# Tuning a nanobody against an ArsR-type protein

The target is an HTH arsR-type domain-containing protein from Desulfurobacteriaceae.

Target sequence: MKPQEFIEALRVLSDETRIRILKILEEGPAYLCQITAVLGFSPSTVSVHMKKLKQFGFVEDRKEGIKVLFNLSEPKNENLREILKSVLREAEEFPTVKGDRIKLKEATLDRVCPLGGEGEEEEG

Starting nanobody: EVQLVESGGGLVQAGGSLRLSCAASGSITDINGTGWYRQAPGKQRVVVASILRSGILQYSNSVKGRFTISRDNAKNTVYLQMNSLKPEDTAVYYCWLYDGIFTQYWGQGTQVTVSS

Here is the predicted structure of the unmutated complex.
């Protein structure tokens, strides 16, 4: 990894909102609409954060119709993997992370996402 | 390498019950989160039930009160008890789990068919 890329990856991890997103995804995969509901930011704001996290392999996404599902992914760089693990461990004690976990309990797909119930037909 | 194998699907009359099992084969270090999703013919995949890393339970509104997710960590097995089944529950049911922080496995699916 080039030094410039490594420094930029560290800058991506230095933002509390992005750390909160990573802690949400540590719980399990989540749709963008679930993440936005927990954080309380606009979908466009959260999407910018997700794009930055994807750039360095901290998260990956999968489109499922109109919804986007995110999960944590393992950075290929070994040192970034260990740094990410340490960040997640330290963030366990953040008041904002604890608050997010409380909100996550109720932020189920069908409560917080458009078209979030079963019975939706695939457009085809 | 871990393989998830779903079982317990089948044909059942409306109002009946089924219990799905998802057994993880191979080396699992730490089940952090797990769940079930389903896909009916011509429809998008939807999440049915999850147990999050912290133990938080989530259910879709369509199954809440009828379905129960549980796990047996000693057997690396996840269950979905499905009661009061409806024709609308007809789908292929897939399990998933996180092993540790980063590794996610997806099952091959088991068919559930609910006849009226």
């Amino acid at each position: 990894m080039k030094p410039q890329e490594f420094i930029e990856a560290l800058r991506v991890l230095s933002d509390e909102t992005r750390i909160r997103i990573l802690k949400i995804l540590e719980e399990g995969p989540a749709y963008l609409c679930q993440i936005t509901a927990v954080l309380g930011f606009s979908p466009s704001t959260v999407s910018v954060h997700m794009k930055k996290l994807k750039q360095f392999g901290f998260v990956e996404d999968r489109k499922e119709g109109i919804k986007v599902l995110f999960n944590l992914s393992e950075p290929k760089n070994e040192n970034l993997r260990e740094i990410l693990k340490s960040v997640l461990r330290e963030a366990e004690e953040f008041p904002t992370v604890k608050g997010d976990r409380i909100k996550l309990k109720e932020a189920t797909l069908d409560r917080v996402c458009p078209l979030g119930g079963e019975g939706e037909e695939e457009e085809g | 390498e871990v393989q998830l194998v779903e079982s317990g699907g089948g044909l059942v009359q409306a109002g009946g019950s089924l219990r799905l099992s998802c057994a993880a084969s191979g080396s699992i270090t730490d089940i952090n989160g797990t769940g079930w999703y389903r896909q009916a013919p011509g429809k998008q995949r939807v999440v049915v039930a999850s147990i999050l890393r912290s133990g938080i339970l989530q259910y879709s509104n369509s199954v809440k009160g009828r379905f129960t997710i549980s796990r047996d960590n000693a057997k690396n097995t996840v269950y979905l008890q499905m009661n009061s089944l409806k024709p609308e529950d007809t789908a292929v049911y897939y399990c998933w789990l996180y092993d540790g922080i980063f590794t996610q496995y997806w099952g091959q699916g088991t068919q559930v068919t609910v006849s009226s």

All structures and binding changes described here are computational predictions, not experimental observations.

## The CDR2 loop

The first mutant is Leu52Arg/Arg53Tyr, numbering sequentially along each chain. In the nanobody's CDR2, Leu52 rests against target Glu27 and Leu104, while Arg53 forms salt bridges with target Glu26 and Glu27 and a backbone hydrogen bond with the latter.

By the score, the mutant is far inferior to the starting design, which remains the parent, the design that receives the next substitutions. The model cannot place the mutant reliably. Lost charge pairing or lost hydrophobic packing could each be responsible.

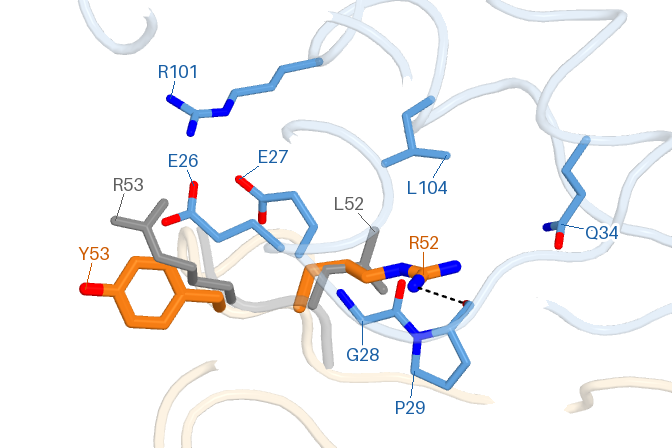
Leu52Arg/Arg53Tyr, with old side chains in gray, new ones in orange, and target residues including Glu26, Glu27 and Leu104 in blue. These views use one predicted model apiece and draw its polar contacts as dashes; only those that persist from model to model count as bonds in the text.

## The CDR3 loop

Tyr98Glu replaces a ring that lies against target Gly28, Pro29 and Asn71 and hydrogen-bonds to the backbone of target Leu25. This mutant is superior by the score and becomes the parent. Glu98 only grazes target residues 26 to 29, but binder Ile101 and Phe102 both gain contact with target Leu72. Removing the ring may let the loop settle better.

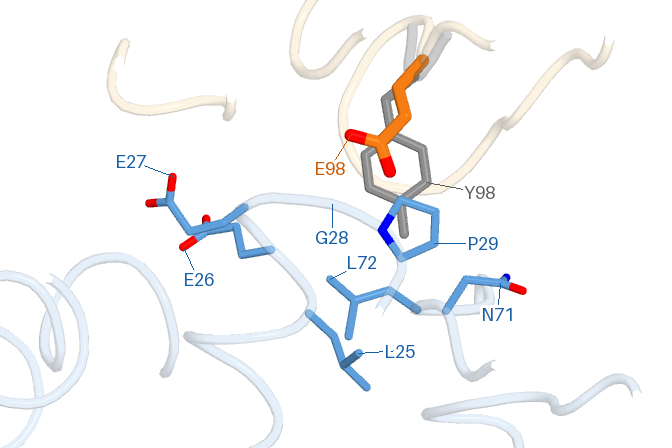
Tyr98Glu beside target Leu25, Gly28, Pro29 and Asn71.

Further along CDR3, Phe102 nestles among target Leu72, Ser73, Glu74, Pro75, Arg81 and Leu84. Phe102Gly removes its side chain, and the result is far inferior by the score. Glycine holds no lasting contact and the nanobody shifts, suggesting that the ring anchors this loop.

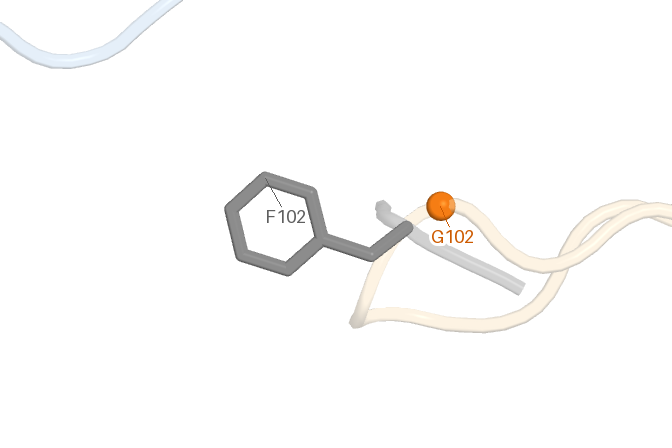
Phe102Gly, with the parent laid onto the new pose and no target residue close enough to draw.

Its neighbor Ile101 leans on target Leu72. Changing it with Ile101Ser gives a mutant far inferior to the parent by the score. Serine merely brushes target Glu74, and binder Phe102 loses target Ser73. A small polar group is probably a poor partner for the target's leucine.

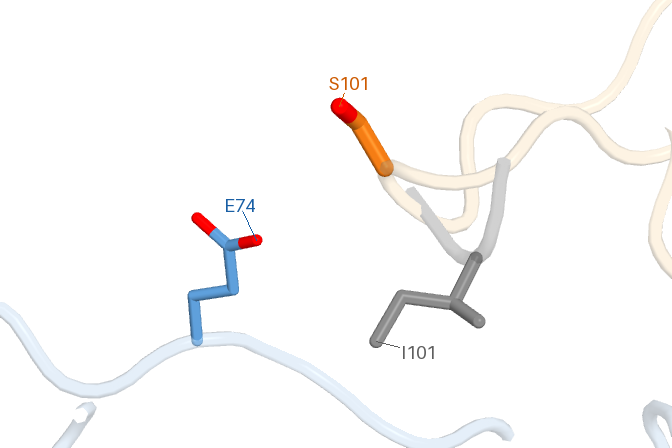
Ile101Ser near target Glu74, with the parent laid onto the new pose.

Phe102Tyr adds a hydroxyl to the ring lying between target residues 72 to 75 and the helix bearing Arg81 and Leu84. By the score, it is inferior by a wide margin. Tyrosine keeps target Leu72, Ser73 and Glu74 but loses Pro75, Arg81 and Leu84. The site may lack room or a hydrogen-bond partner for the hydroxyl.

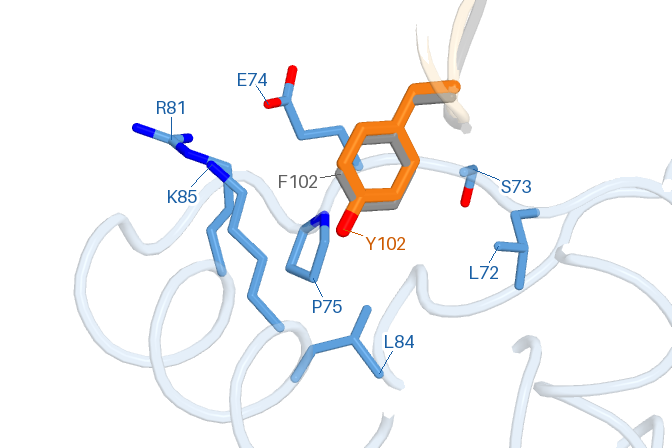
Phe102Tyr among target Leu72, Glu74, Pro75, Arg81 and Leu84.

## Around target Glu27

Leu52Glu puts an acid where the binder's leucine touches target Glu27 and Leu104. The mutant proves far inferior by the score, and no dependable binding arrangement emerges. A carboxylate would plausibly repel Glu27 and suit nonpolar Leu104 poorly.

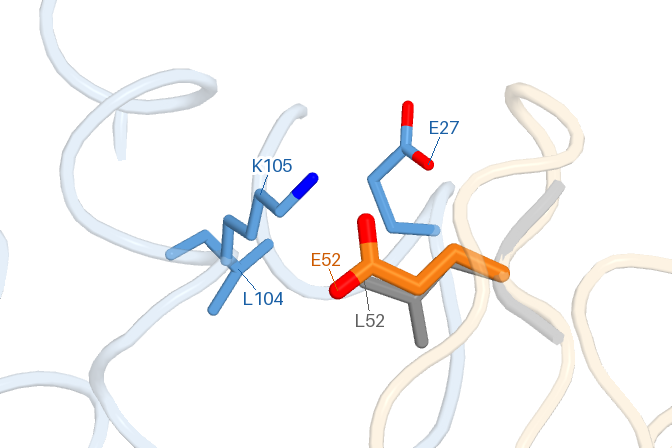
Leu52Glu laid onto the parent's pose, near target Glu27, Leu104 and Lys105.

Leu52Ile/Arg53Pro changes that same leucine along with the arginine, which in this parent pairs with target Glu26 and hydrogen-bonds through its backbone to Glu27. The score marks the pair as far inferior, and the nanobody's placement is uncertain. Proline has neither a positive charge nor a backbone NH to donate, although isoleucine's different branching could also contribute.

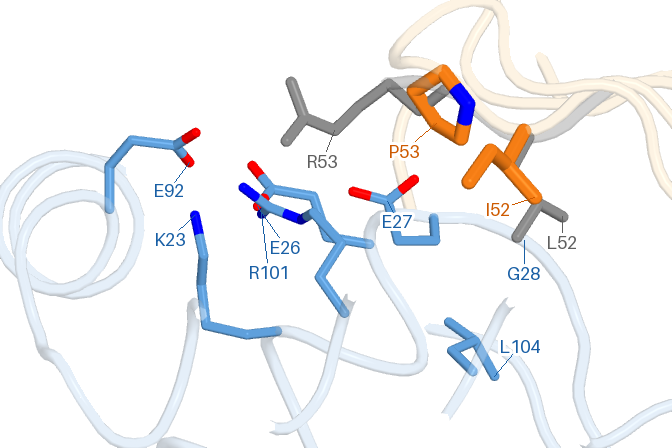
Leu52Ile/Arg53Pro laid onto the parent's pose, near target Glu26, Glu27 and Leu104.

Binder Ser54 hydrogen-bonds to target Glu27 through both its backbone and its side chain. Trimming it with Ser54Gly is far inferior by the score and leaves no trustworthy model of the complex. Losing the hydroxyl and adding flexibility probably loosens the loop's hold on the glutamate.

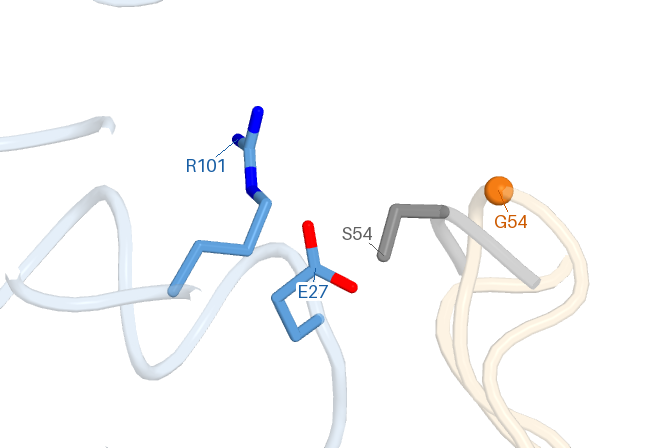
Ser54Gly laid onto the parent's pose, beside target Glu27 and Arg101.

Gly33Leu/Ile56Thr alters a CDR1 glycine that skims target Glu27 and a CDR2 isoleucine that lies against target Arg101 and Lys105. This combination is far inferior by the score, with no well-defined docking. Leucine may crowd the target, or threonine may offer too little nonpolar surface; the two effects cannot be separated.

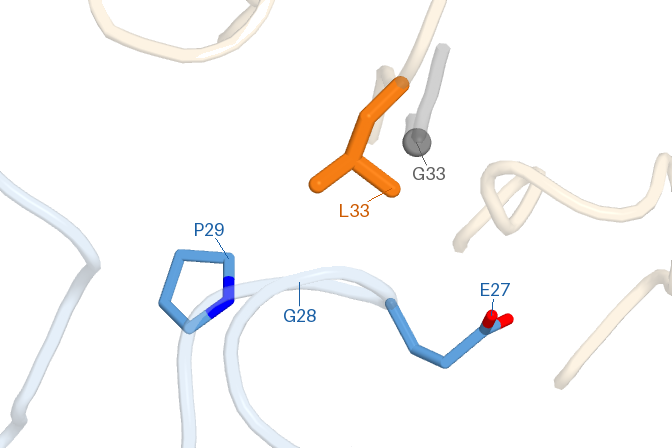
The Gly33Leu substitution facing target Glu27, Gly28 and Pro29.

## The target's helices and the strand at Asn71

Phe102Met puts a flexible chain in place of the ring that meets target Leu72, Pro75, Leu84 and their neighbors. By the score, methionine is far inferior, and the model finds no convincing placement. Hydrophobicity alone seems insufficient here, so the ring's flat, rigid shape probably matters.

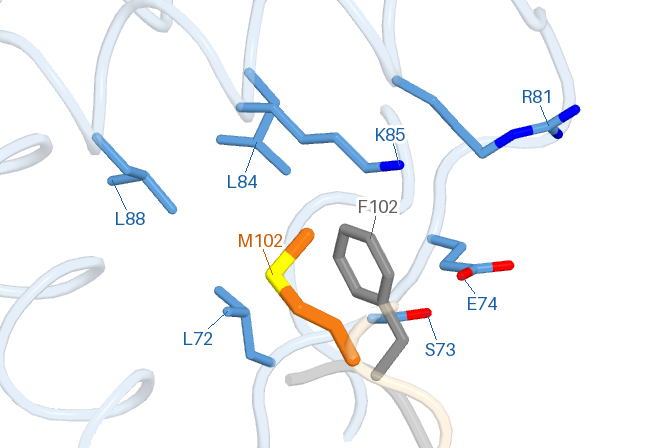
Phe102Met amid target Leu72, Glu74, Arg81, Leu84 and Lys85.

Ile56Leu/Tyr59Asn changes the isoleucine beside target Arg101 and Lys105, plus a CDR2 tyrosine in faint contact with target Thr108 and Arg111. The mutant comes out far inferior by the score. Leu56 keeps Lys105 but loses Arg101, and Asn59 only skims target Leu109 and Asp110. Across the interface, binder Phe102 loses target Leu72 and Pro75, so either substitution may disturb how the whole nanobody sits.

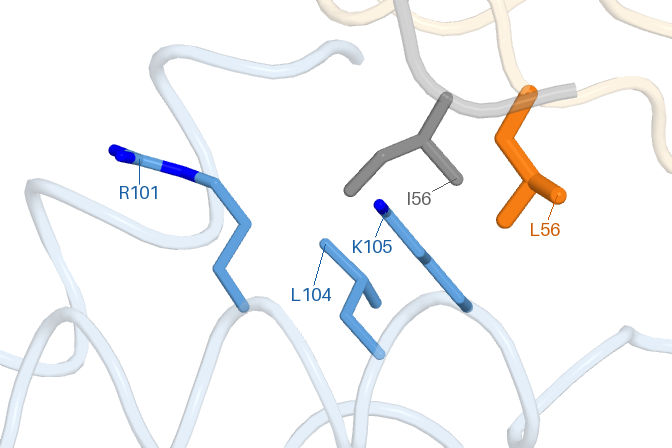
The Ile56Leu substitution beside target Arg101, Leu104 and Lys105.

Glu98Gly/Gln104Leu targets two CDR3 residues: the glutamate lightly touching target residues 26 to 29, and a glutamine hydrogen-bonded to target Asn71. The pair is superior by the score, and both substitutions are carried forward. Gly98 makes no persistent contact, while the binder's new Leu104 fits against target Pro29 as well as Asn71. The gain could come from this nonpolar packing, from removing an acid near target Glu26 and Glu27, or from both.

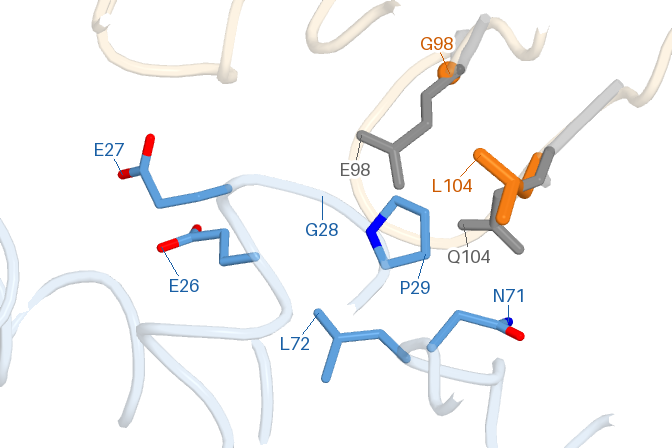
Glu98Gly/Gln104Leu near target Glu26, Glu27, Pro29 and Asn71.

In the new parent, Tyr59 makes a backbone hydrogen bond to target Arg111, and Phe102 touches target residues 73 to 75, Arg81, Leu84 and Lys85. Tyr59Val/Phe102Leu is inferior by the score and is dropped. Val59 has no stable contact, whereas Leu102 covers much of the ring's site, gaining target Leu72 but missing Ser73 and Pro75. Leucine may be a partial stand-in, though its own effect is not isolated.

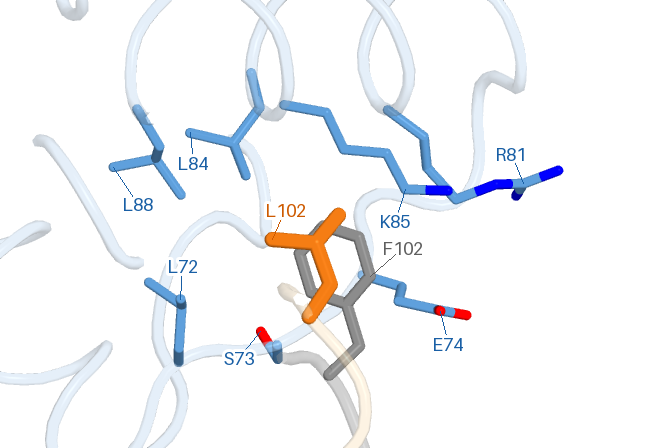
The Phe102Leu substitution among target Leu72, Glu74, Arg81, Leu84 and Lys85.

## The target's turn from Glu27 to Pro29

Gly33Ser adds a small polar side chain where CDR1 just reaches target Glu27. The score rates it superior, and it becomes the parent. Ser33 lightly touches target Glu27, Gly28 and Pro29, while framework residues Gln44, Arg45 and Ser60 gain packing with target Glu121, Glu64 and Asp110, respectively. Serine may fill a small gap, but its own faint contacts do not clearly explain the gain.

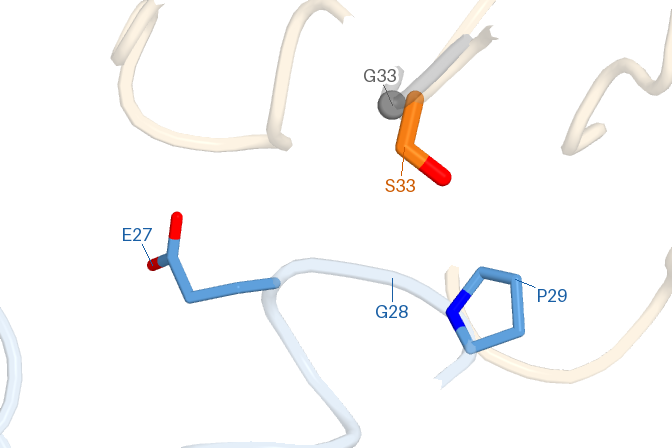
Gly33Ser opposite target Glu27, Gly28 and Pro29.

Gly98Tyr restores the original ring at a position now making no steady contact. It is inferior by the score, so glycine stays. The tyrosine meets target Gly28 and Pro29 and hydrogen-bonds to the backbone of target Leu72, but binder Tyr59 and Ser60 lose their contacts with target Arg111 and Asp110. Tyrosine has now trailed both glutamate and glycine, suggesting that its bulk compromises the overall fit despite good local contacts.

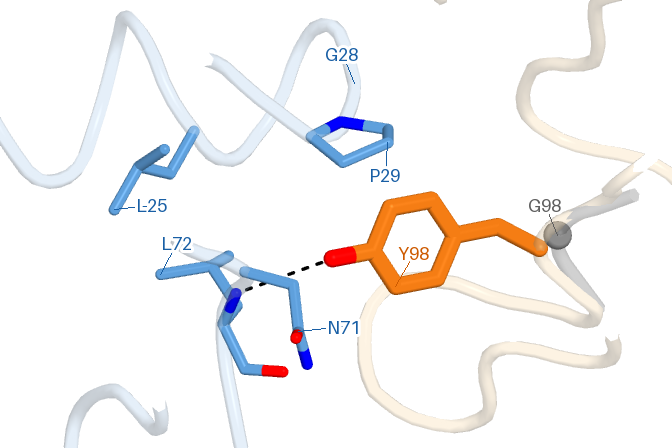
Gly98Tyr beside target Gly28, Pro29, Asn71 and Leu72.

Ser54Trp puts a large aromatic group in place of the serine hydrogen-bonded to target Glu27. By the score, it is far inferior to the parent. Tryptophan loses those hydrogen bonds and only brushes target Glu27 and Arg101. Together with the glycine result, this points to a need for serine's small hydroxyl-bearing side chain.

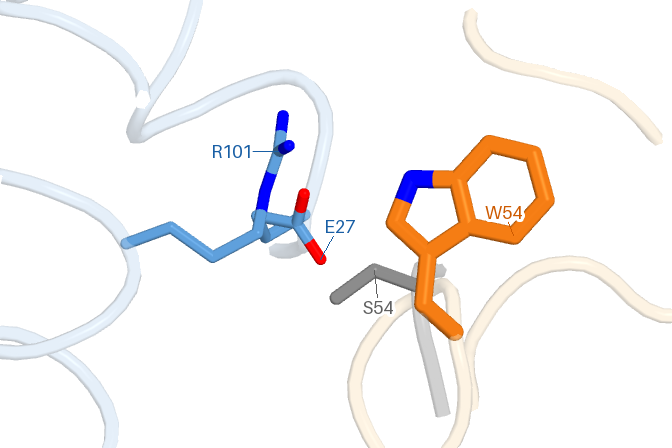
Ser54Trp next to target Glu27 and Arg101.

## The whole interface

The best design is the parent produced by Gly33Ser. It differs from the start by Gly33Ser/Tyr98Gly/Gln104Leu, is far superior to it by the score, and has a confidently predicted interface.

Final nanobody: EVQLVESGGGLVQAGGSLRLSCAASGSITDINSTGWYRQAPGKQRVVVASILRSGILQYSNSVKGRFTISRDNAKNTVYLQMNSLKPEDTAVYYCWLGDGIFTLYWGQGTQVTVSS

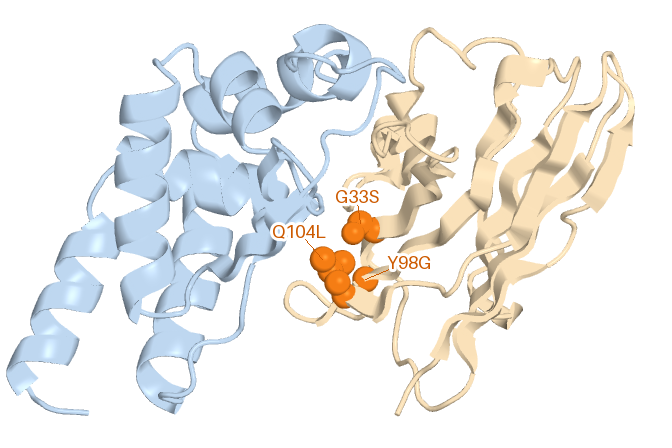
The final complex, with the target in pale blue, the binder in pale orange and the side chains that differ from the start as orange spheres.

The predictions favor a binder with two anchors. In CDR2, they favor nonpolar Leu52, positive Arg53 and hydrogen-bonding Ser54 around target Glu26 and Glu27, with Ile56 against target Arg101 and Lys105. The evidence for positions 53 and 56 comes only from paired substitutions. In CDR3, they favor hydrophobic Ile101 on target Leu72 and a plain phenyl ring at 102, reaching from that leucine to target Leu84.

Near target Pro29, the model prefers small residues: serine at binder position 33, and glycine at 98 together with leucine at 104. It disfavors an acid at 52, glycine or tryptophan at 54, tyrosine at 98, a small polar residue at 101, and removing or hydroxylating the ring of Phe102.